The surface that the binder covered was made mostly of loops and helices: a loop rich in charged and polar residues, a neighbouring helix, and a hydrophobic patch between them. It belonged to an SRPBCC domain-containing protein from an Acidimicrobiales bacterium, and the binder was an antibody Fv. All structures and effects on binding described here were computed, and none was measured.

Target sequence: MFDHPPVRTFRIFVDRINEWWDQRLHPEARTVLEAAPGGDFKQLWSSGGAFLATVAQVDAPYRLRLVGPLAIARPAHSVVEITFEPTPDGQGTVLVLHHECIGAVSPDTGATYERSWQDLIGRAFADRLRAG

Starting antibody: VH: EVQLVESGGGLVQPGGSLRLSCAASGFTYNNSWTNWVRQAPGKGLEWVANINDGGSDIYYVDSVRGRFTISRDNAKNSLYLQMNSLRAEDTAVYYCARTSVEGFFGPDFNLAYWGQGTLVTVSS VL: DIQMTQSPSTLSASVGDRVTITCRASQSIFHFLAWYQQKPRKAPKLLIYKASTLQSGVPSRFSGSGSGTEFTLTISSLQPDDFATYYCQQVYEIPFTFGGGTKVEIK

Numbering is sequential along each chain. Antibody residues are marked heavy-chain or light-chain, and unmarked residues are the target's. Each mutant was compared with the reference, the best design up to that point.

## Heavy-chain phenylalanine 104 to proline

This first change, in CDR-H3, was predicted to be tolerated. The phenylalanine had touched Ala71, Ile72, Thr109, Thr112 and Tyr113, while its backbone hydrogen-bonded to Gln23 and Ser116. Proline lost those bonds and lay against Thr112, Tyr113 and Ser116. The aromatic ring seemed dispensable, but without a gain the starting design remained the reference.

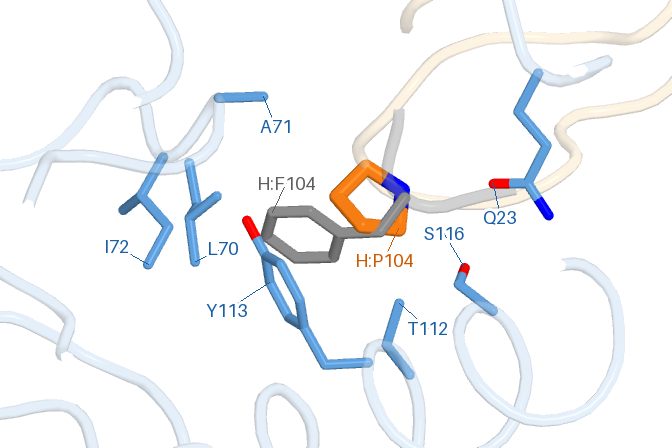
Heavy-chain phenylalanine 104 to proline near Gln23, Thr112, Tyr113 and Ser116, with the old side chain gray, the new one orange and target residues blue. Here and below, any dashes link polar atoms that lie close in one sampled model; some don't hold up in repeat predictions, and the text doesn't count them.

## Light-chain serine 52 to glycine

Predicted binding was essentially unchanged by this CDR-L2 change. The serine had only grazed Asp127, and glycine made no lasting contact, suggesting a peripheral position.

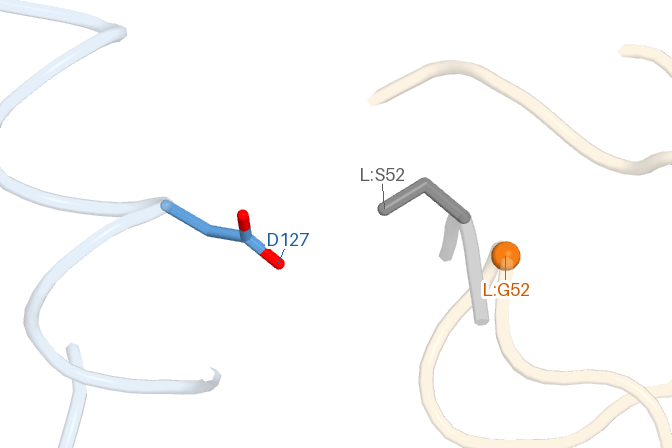
Light-chain serine 52 to glycine, with Asp127.

## Heavy-chain phenylalanine 104 to leucine

Leucine performed about as well as the reference in silico. It kept the backbone hydrogen bonds to Gln23 and Ser116, but its packing shrank to Ile72 and Tyr113. Like proline, it suggested that a smaller nonpolar residue sufficed here.

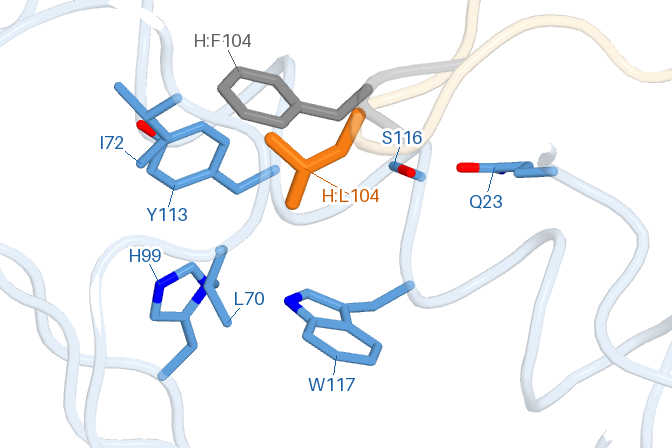
Heavy-chain phenylalanine 104 to leucine, with Gln23, Ile72, Tyr113 and Ser116.

## Heavy-chain positions 57, 104 and 107

This mutant combined heavy-chain aspartate 57 to serine in CDR-H2 with phenylalanine 104 to proline and proline 107 to phenylalanine in CDR-H3. It was a better predicted binder and became the reference.

Heavy-chain position 57 still only brushed His26, heavy-chain Pro104 rested on Thr112, Tyr113 and Ser116, and heavy-chain Phe107 preserved a backbone hydrogen bond with Arg24. Heavy-chain Tyr59 gained contact with Glu28, while heavy-chain Phe105 lost backbone bonds to Gln23, Arg24 and Leu25. These contacts did not explain the gain, and no single change could be credited; the new proline had been neutral alone.

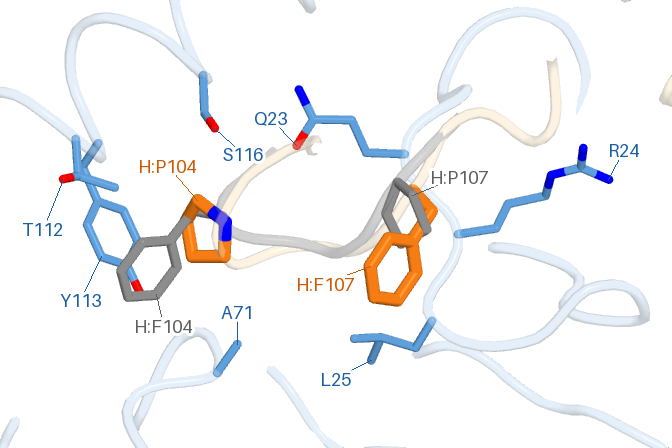
Heavy-chain phenylalanine 104 to proline and proline 107 to phenylalanine, with Gln23, Arg24, Leu25 and Tyr113.

## Heavy-chain aspartate 108 to threonine

This CDR-H3 change was predicted to strengthen binding and was carried forward. The aspartate had lightly touched Asp22, and threonine lightly touched both Asp22 and Arg24. Removing a negative charge beside a target carboxylate plausibly eased repulsion. Elsewhere, heavy-chain Phe105 recovered its backbone bond to Gln23 and light-chain Thr53 hydrogen-bonded to Arg123, although light-chain Lys50 lost its salt bridge with Asp22.

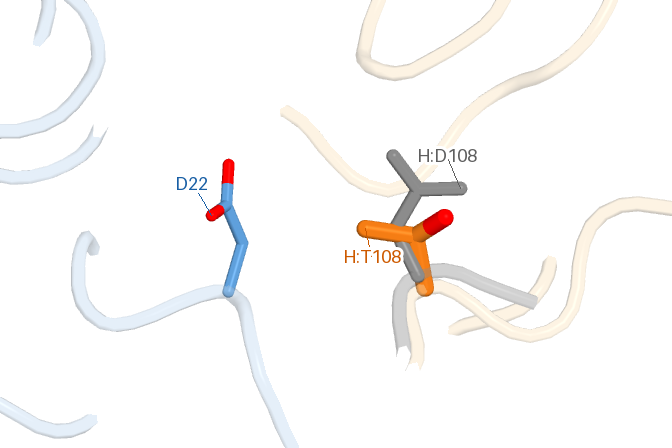
Heavy-chain aspartate 108 to threonine, with Asp22.

## Heavy-chain tyrosine 59 to aspartate

The mutant was level with the reference in silico and was set aside. This CDR-H2 tyrosine had both packed against and hydrogen-bonded to His26 and Glu28. Aspartate gave all that up and placed a like charge near Glu28. New contacts, including those of light-chain His31 with Trp20 and Asp22, may have compensated.

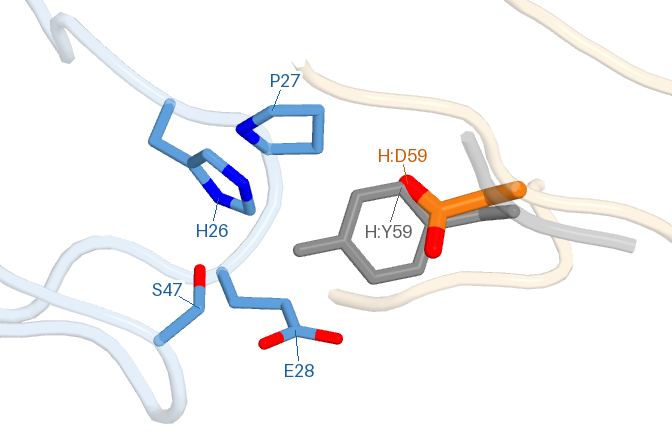
Heavy-chain tyrosine 59 to aspartate, with His26, Pro27 and Glu28.

## Light-chain isoleucine 94 to asparagine

This CDR-L3 change was predicted to weaken binding. Isoleucine had rested against Pro27, which asparagine hardly reached. Heavy-chain Trp33 also lost contact with His26, and heavy-chain Tyr59 with Glu28. A proline ring offers a nonpolar surface, so a polar amide was probably a poor partner for it.

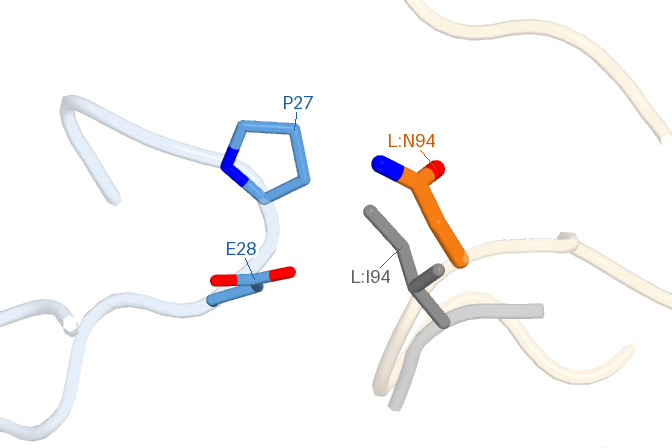
Light-chain isoleucine 94 to asparagine, with Pro27 and Glu28.

## Light-chain valine 91 to alanine

Shortening this CDR-L3 residue was predicted to be tolerated, with no advantage. Valine and alanine both hydrogen-bonded to Arg24 through the backbone, which likely explained why the smaller side chain cost nothing apparent.

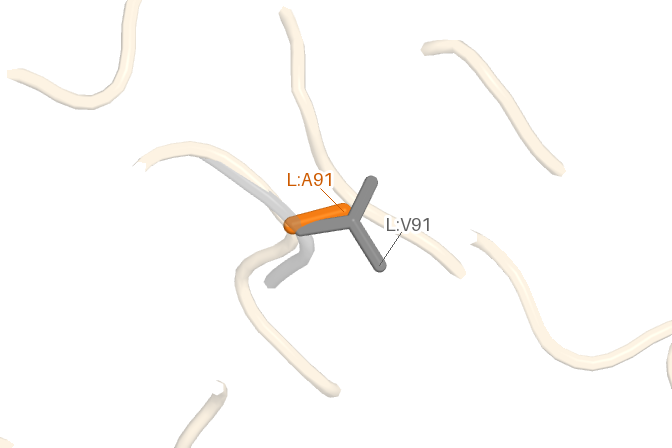
Light-chain valine 91 to alanine, with no target residue close enough to be drawn.

## Heavy-chain phenylalanine 109 to glutamate

The result was a far poorer predicted binder. This CDR-H3 phenylalanine had lain across Arg24, His26 and Pro27, whereas glutamate held no steady contact, not even a salt bridge with the arginine. Heavy-chain Phe107 moved against Pro27, but heavy-chain Tyr59 lost Glu28. Despite its charges, this target loop appeared to need a broad nonpolar face against it.

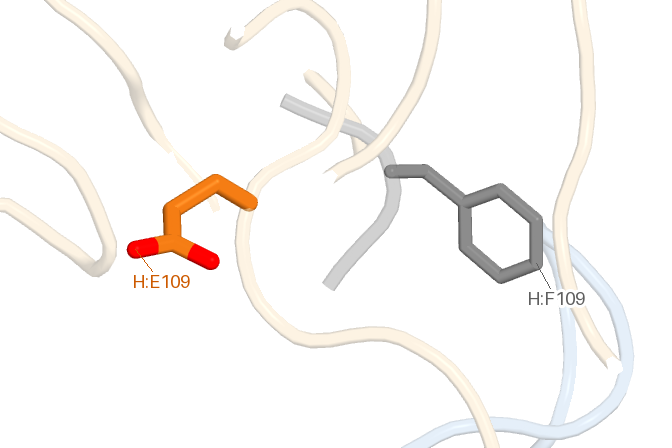
Heavy-chain phenylalanine 109 to glutamate, with the old binder laid onto the new pose and no target residue close enough to be drawn.

## Heavy-chain glycine 106 to asparagine

This CDR-H3 change was predicted to be severely damaging. Glycine had just skimmed Gln23, Arg24 and Leu25. Asparagine touched Gln23 and hydrogen-bonded to it, but its neighbours rearranged: heavy-chain Glu102 lost Gln23, heavy-chain Pro104 lost Ser116, and heavy-chain Phe107 gained contacts with Gln23 and Leu25. The loop's fit may have depended on glycine's small size or backbone freedom.

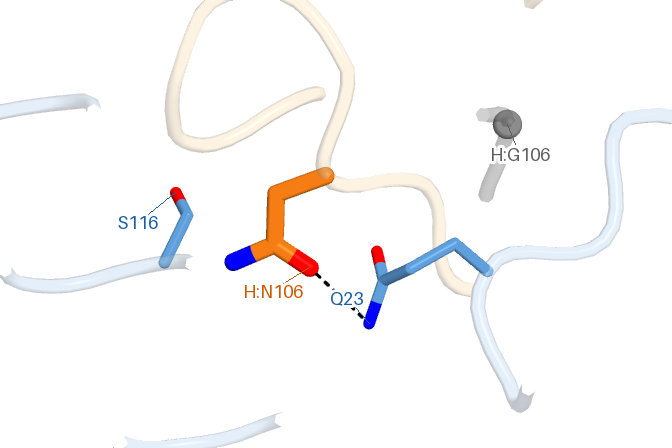
Heavy-chain glycine 106 to asparagine near Gln23 and Ser116, with the old binder laid onto the new pose.

## Light-chain phenylalanine 32 to arginine

With this CDR-L1 change, the mutant outperformed the reference in silico and replaced it. Phenylalanine had leaned on Asp22. Arginine hydrogen-bonded to the backbones of Asn18 and Trp21 and lay along Arg24. Its guanidinium group suits backbone carbonyls, and those bonds apparently outweighed the nearby like charge. Heavy-chain Phe105 also gained contact with Leu52 and Ala71, and heavy-chain Thr108 with Asp22.

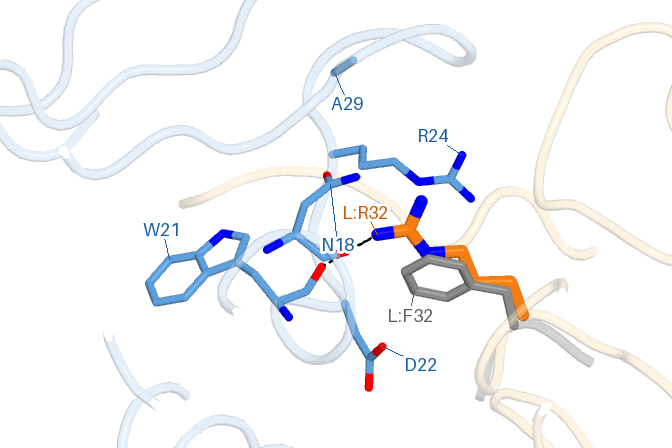
Light-chain phenylalanine 32 to arginine, with Asn18, Trp21, Asp22 and Arg24.

## Heavy-chain positions 59 and 105, light-chain position 50

Heavy-chain tyrosine 59 to phenylalanine, heavy-chain phenylalanine 105 to tyrosine and light-chain lysine 50 to arginine came together. The combination was predicted to weaken binding greatly.

Heavy-chain Phe59 lacked the hydrogen bond to His26, though it still touched that loop. Light-chain Arg50, in CDR-L2, kept the salt bridge with Asp119 and added one with Asp22. In CDR-H3, heavy-chain Phe105 had nestled among Trp21, Gln23, Leu52, Leu70, Ala71, Tyr113, Trp117 and Leu120. Tyrosine lost Ala71 and Trp117, and its backbone bonded to Leu25 and Gln43 instead of Gln23. A hydroxyl in this largely hydrophobic pocket was a plausible cause, but no mutant isolated it.

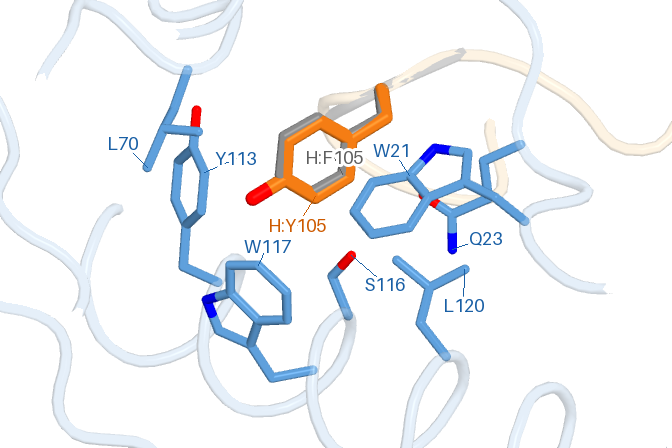
Heavy-chain phenylalanine 105 to tyrosine, with Trp21, Leu70, Tyr113, Trp117 and Leu120.

## Light-chain isoleucine 94 to leucine

Leucine made no appreciable difference to predicted binding and was not retained. It met Pro27 as isoleucine had. Set beside the asparagine result, this suggested that nonpolar character mattered more than exact branching.

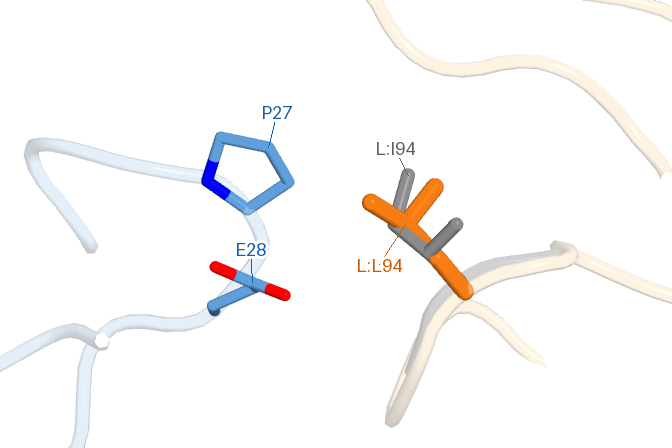
Light-chain isoleucine 94 to leucine, with Pro27 and Glu28.

## Heavy-chain phenylalanine 105 to valine

This mutant underperformed by a wide margin in silico. Valine still touched Trp21, Gln23 and Trp117, but lost Leu52, Leu70, Ala71, Tyr113, Leu120 and the backbone bond to Gln23. Heavy-chain Pro104 shifted from Thr112 toward Ala71, His99 and Trp117. Valine was hydrophobic but probably too small to fill the pocket.

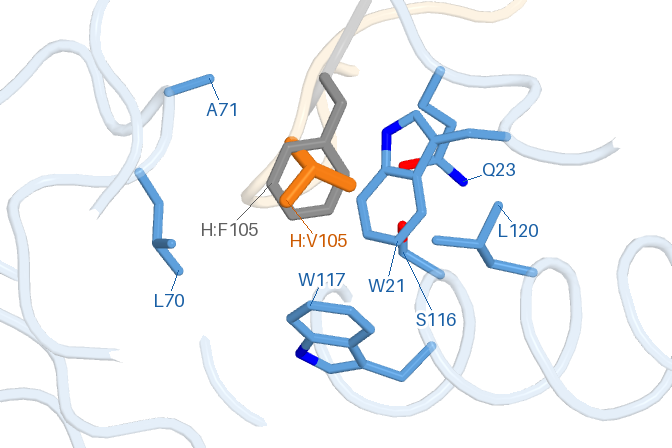
Heavy-chain phenylalanine 105 to valine, with Trp21, Leu70, Ala71, Trp117 and Leu120.

## Heavy-chain glycine 106 to tryptophan

Tryptophan was predicted to weaken binding sharply. It made much more contact than glycine, touching Gln23, Ser116 and Asp119, with hydrogen bonds to Gln23 and Ser116. Yet heavy-chain Glu102, Pro104 and Phe107 rearranged much as they had with asparagine. The added contacts seemingly came at the expense of the loop's fit.

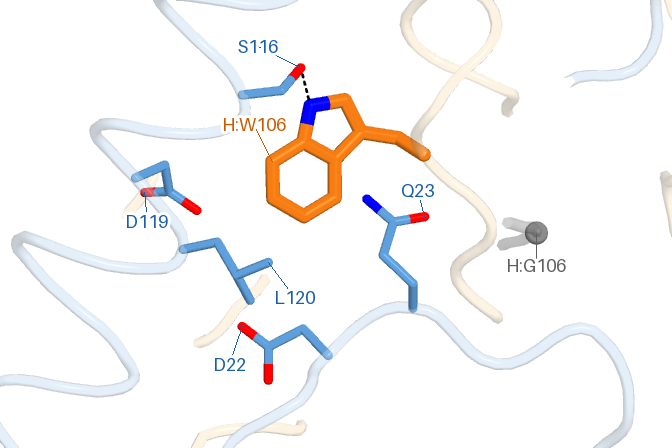
Heavy-chain glycine 106 to tryptophan near Gln23, Ser116 and Asp119, with the old binder laid onto the new pose.

## Light-chain phenylalanine 30 to tyrosine

This CDR-L1 change was predicted to be neutral and was not kept. Either ring lay against Glu19, and the added hydroxyl found no partner on the target.

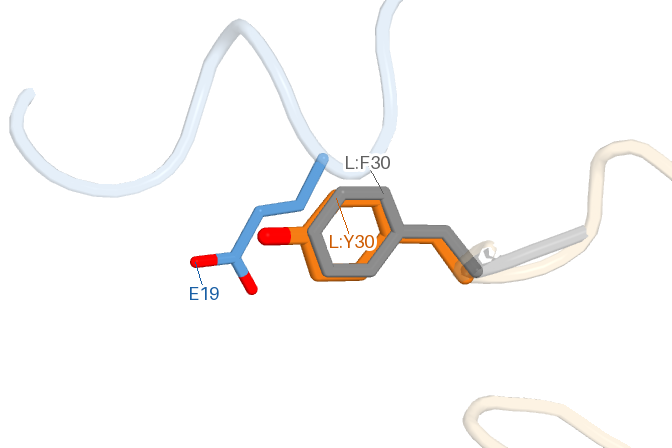
Light-chain phenylalanine 30 to tyrosine, with Glu19.

## Heavy-chain glycine 106 to glutamine

Glutamine gave a much poorer predicted binder. In place of glycine's light contacts it made a backbone hydrogen bond to Gln23, while heavy-chain Glu102 lost Gln23 and heavy-chain Phe105 lost Leu52. Asparagine, tryptophan and glutamine differ in size and polarity, so their shared penalty pointed to a need for glycine's compactness or flexibility.

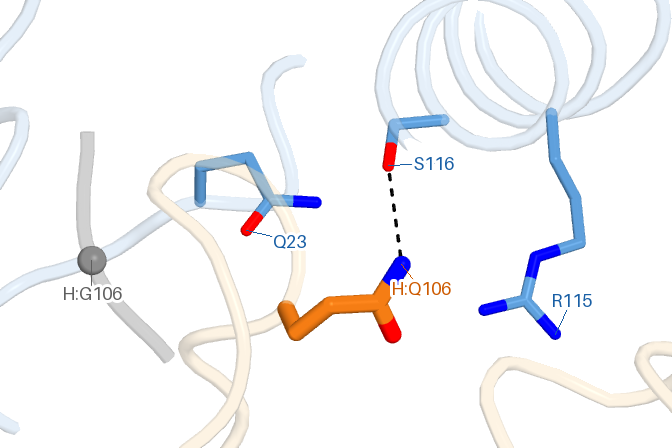
Heavy-chain glycine 106 to glutamine near Gln23, Arg115 and Ser116, with the old binder laid onto the new pose.

## The resulting design and the target's preferences

The best design was the mutant that introduced light-chain phenylalanine 32 to arginine. It also carried heavy-chain aspartate 57 to serine, phenylalanine 104 to proline, proline 107 to phenylalanine and aspartate 108 to threonine. It was a far better predicted binder than the start, and its interface was modelled with confidence.

Final antibody: VH: EVQLVESGGGLVQPGGSLRLSCAASGFTYNNSWTNWVRQAPGKGLEWVANINDGGSSIYYVDSVRGRFTISRDNAKNSLYLQMNSLRAEDTAVYYCARTSVEGPFGFTFNLAYWGQGTLVTVSS VL: DIQMTQSPSTLSASVGDRVTITCRASQSIFHRLAWYQQKPRKAPKLLIYKASTLQSGVPSRFSGSGSGTEFTLTISSLQPDDFATYYCQQVYEIPFTFGGGTKVEIK

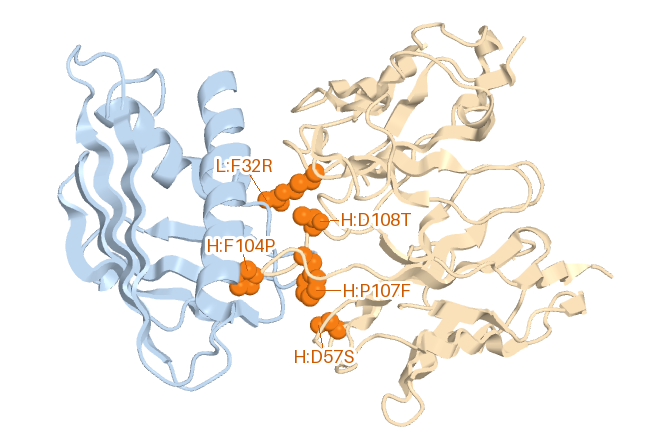
The whole final complex, with the target pale blue, the binder pale orange and the side chains that differ from the start as orange spheres.

The predictions favored an interface carried by CDR-H3, with heavy-chain Phe105 filling the hydrophobic pocket, heavy-chain Gly106 beside it, and heavy-chain Phe109 covering Arg24, His26 and Pro27. Around that core, they favored a nonpolar partner for Pro27 at light-chain position 94, uncharged threonine near Asp22 at heavy-chain position 108, and arginine at light-chain position 32 to reach the target's backbone. Heavy-chain positions 59 and 104 and light-chain positions 30, 52 and 91 tolerated the single changes tried.

The predictions argued against shrinking the pocket's aromatic ring, adding a side chain at heavy-chain position 106, and replacing the nonpolar residues at heavy-chain position 109 or light-chain position 94 with charged or polar ones, even when new contacts appeared in exchange.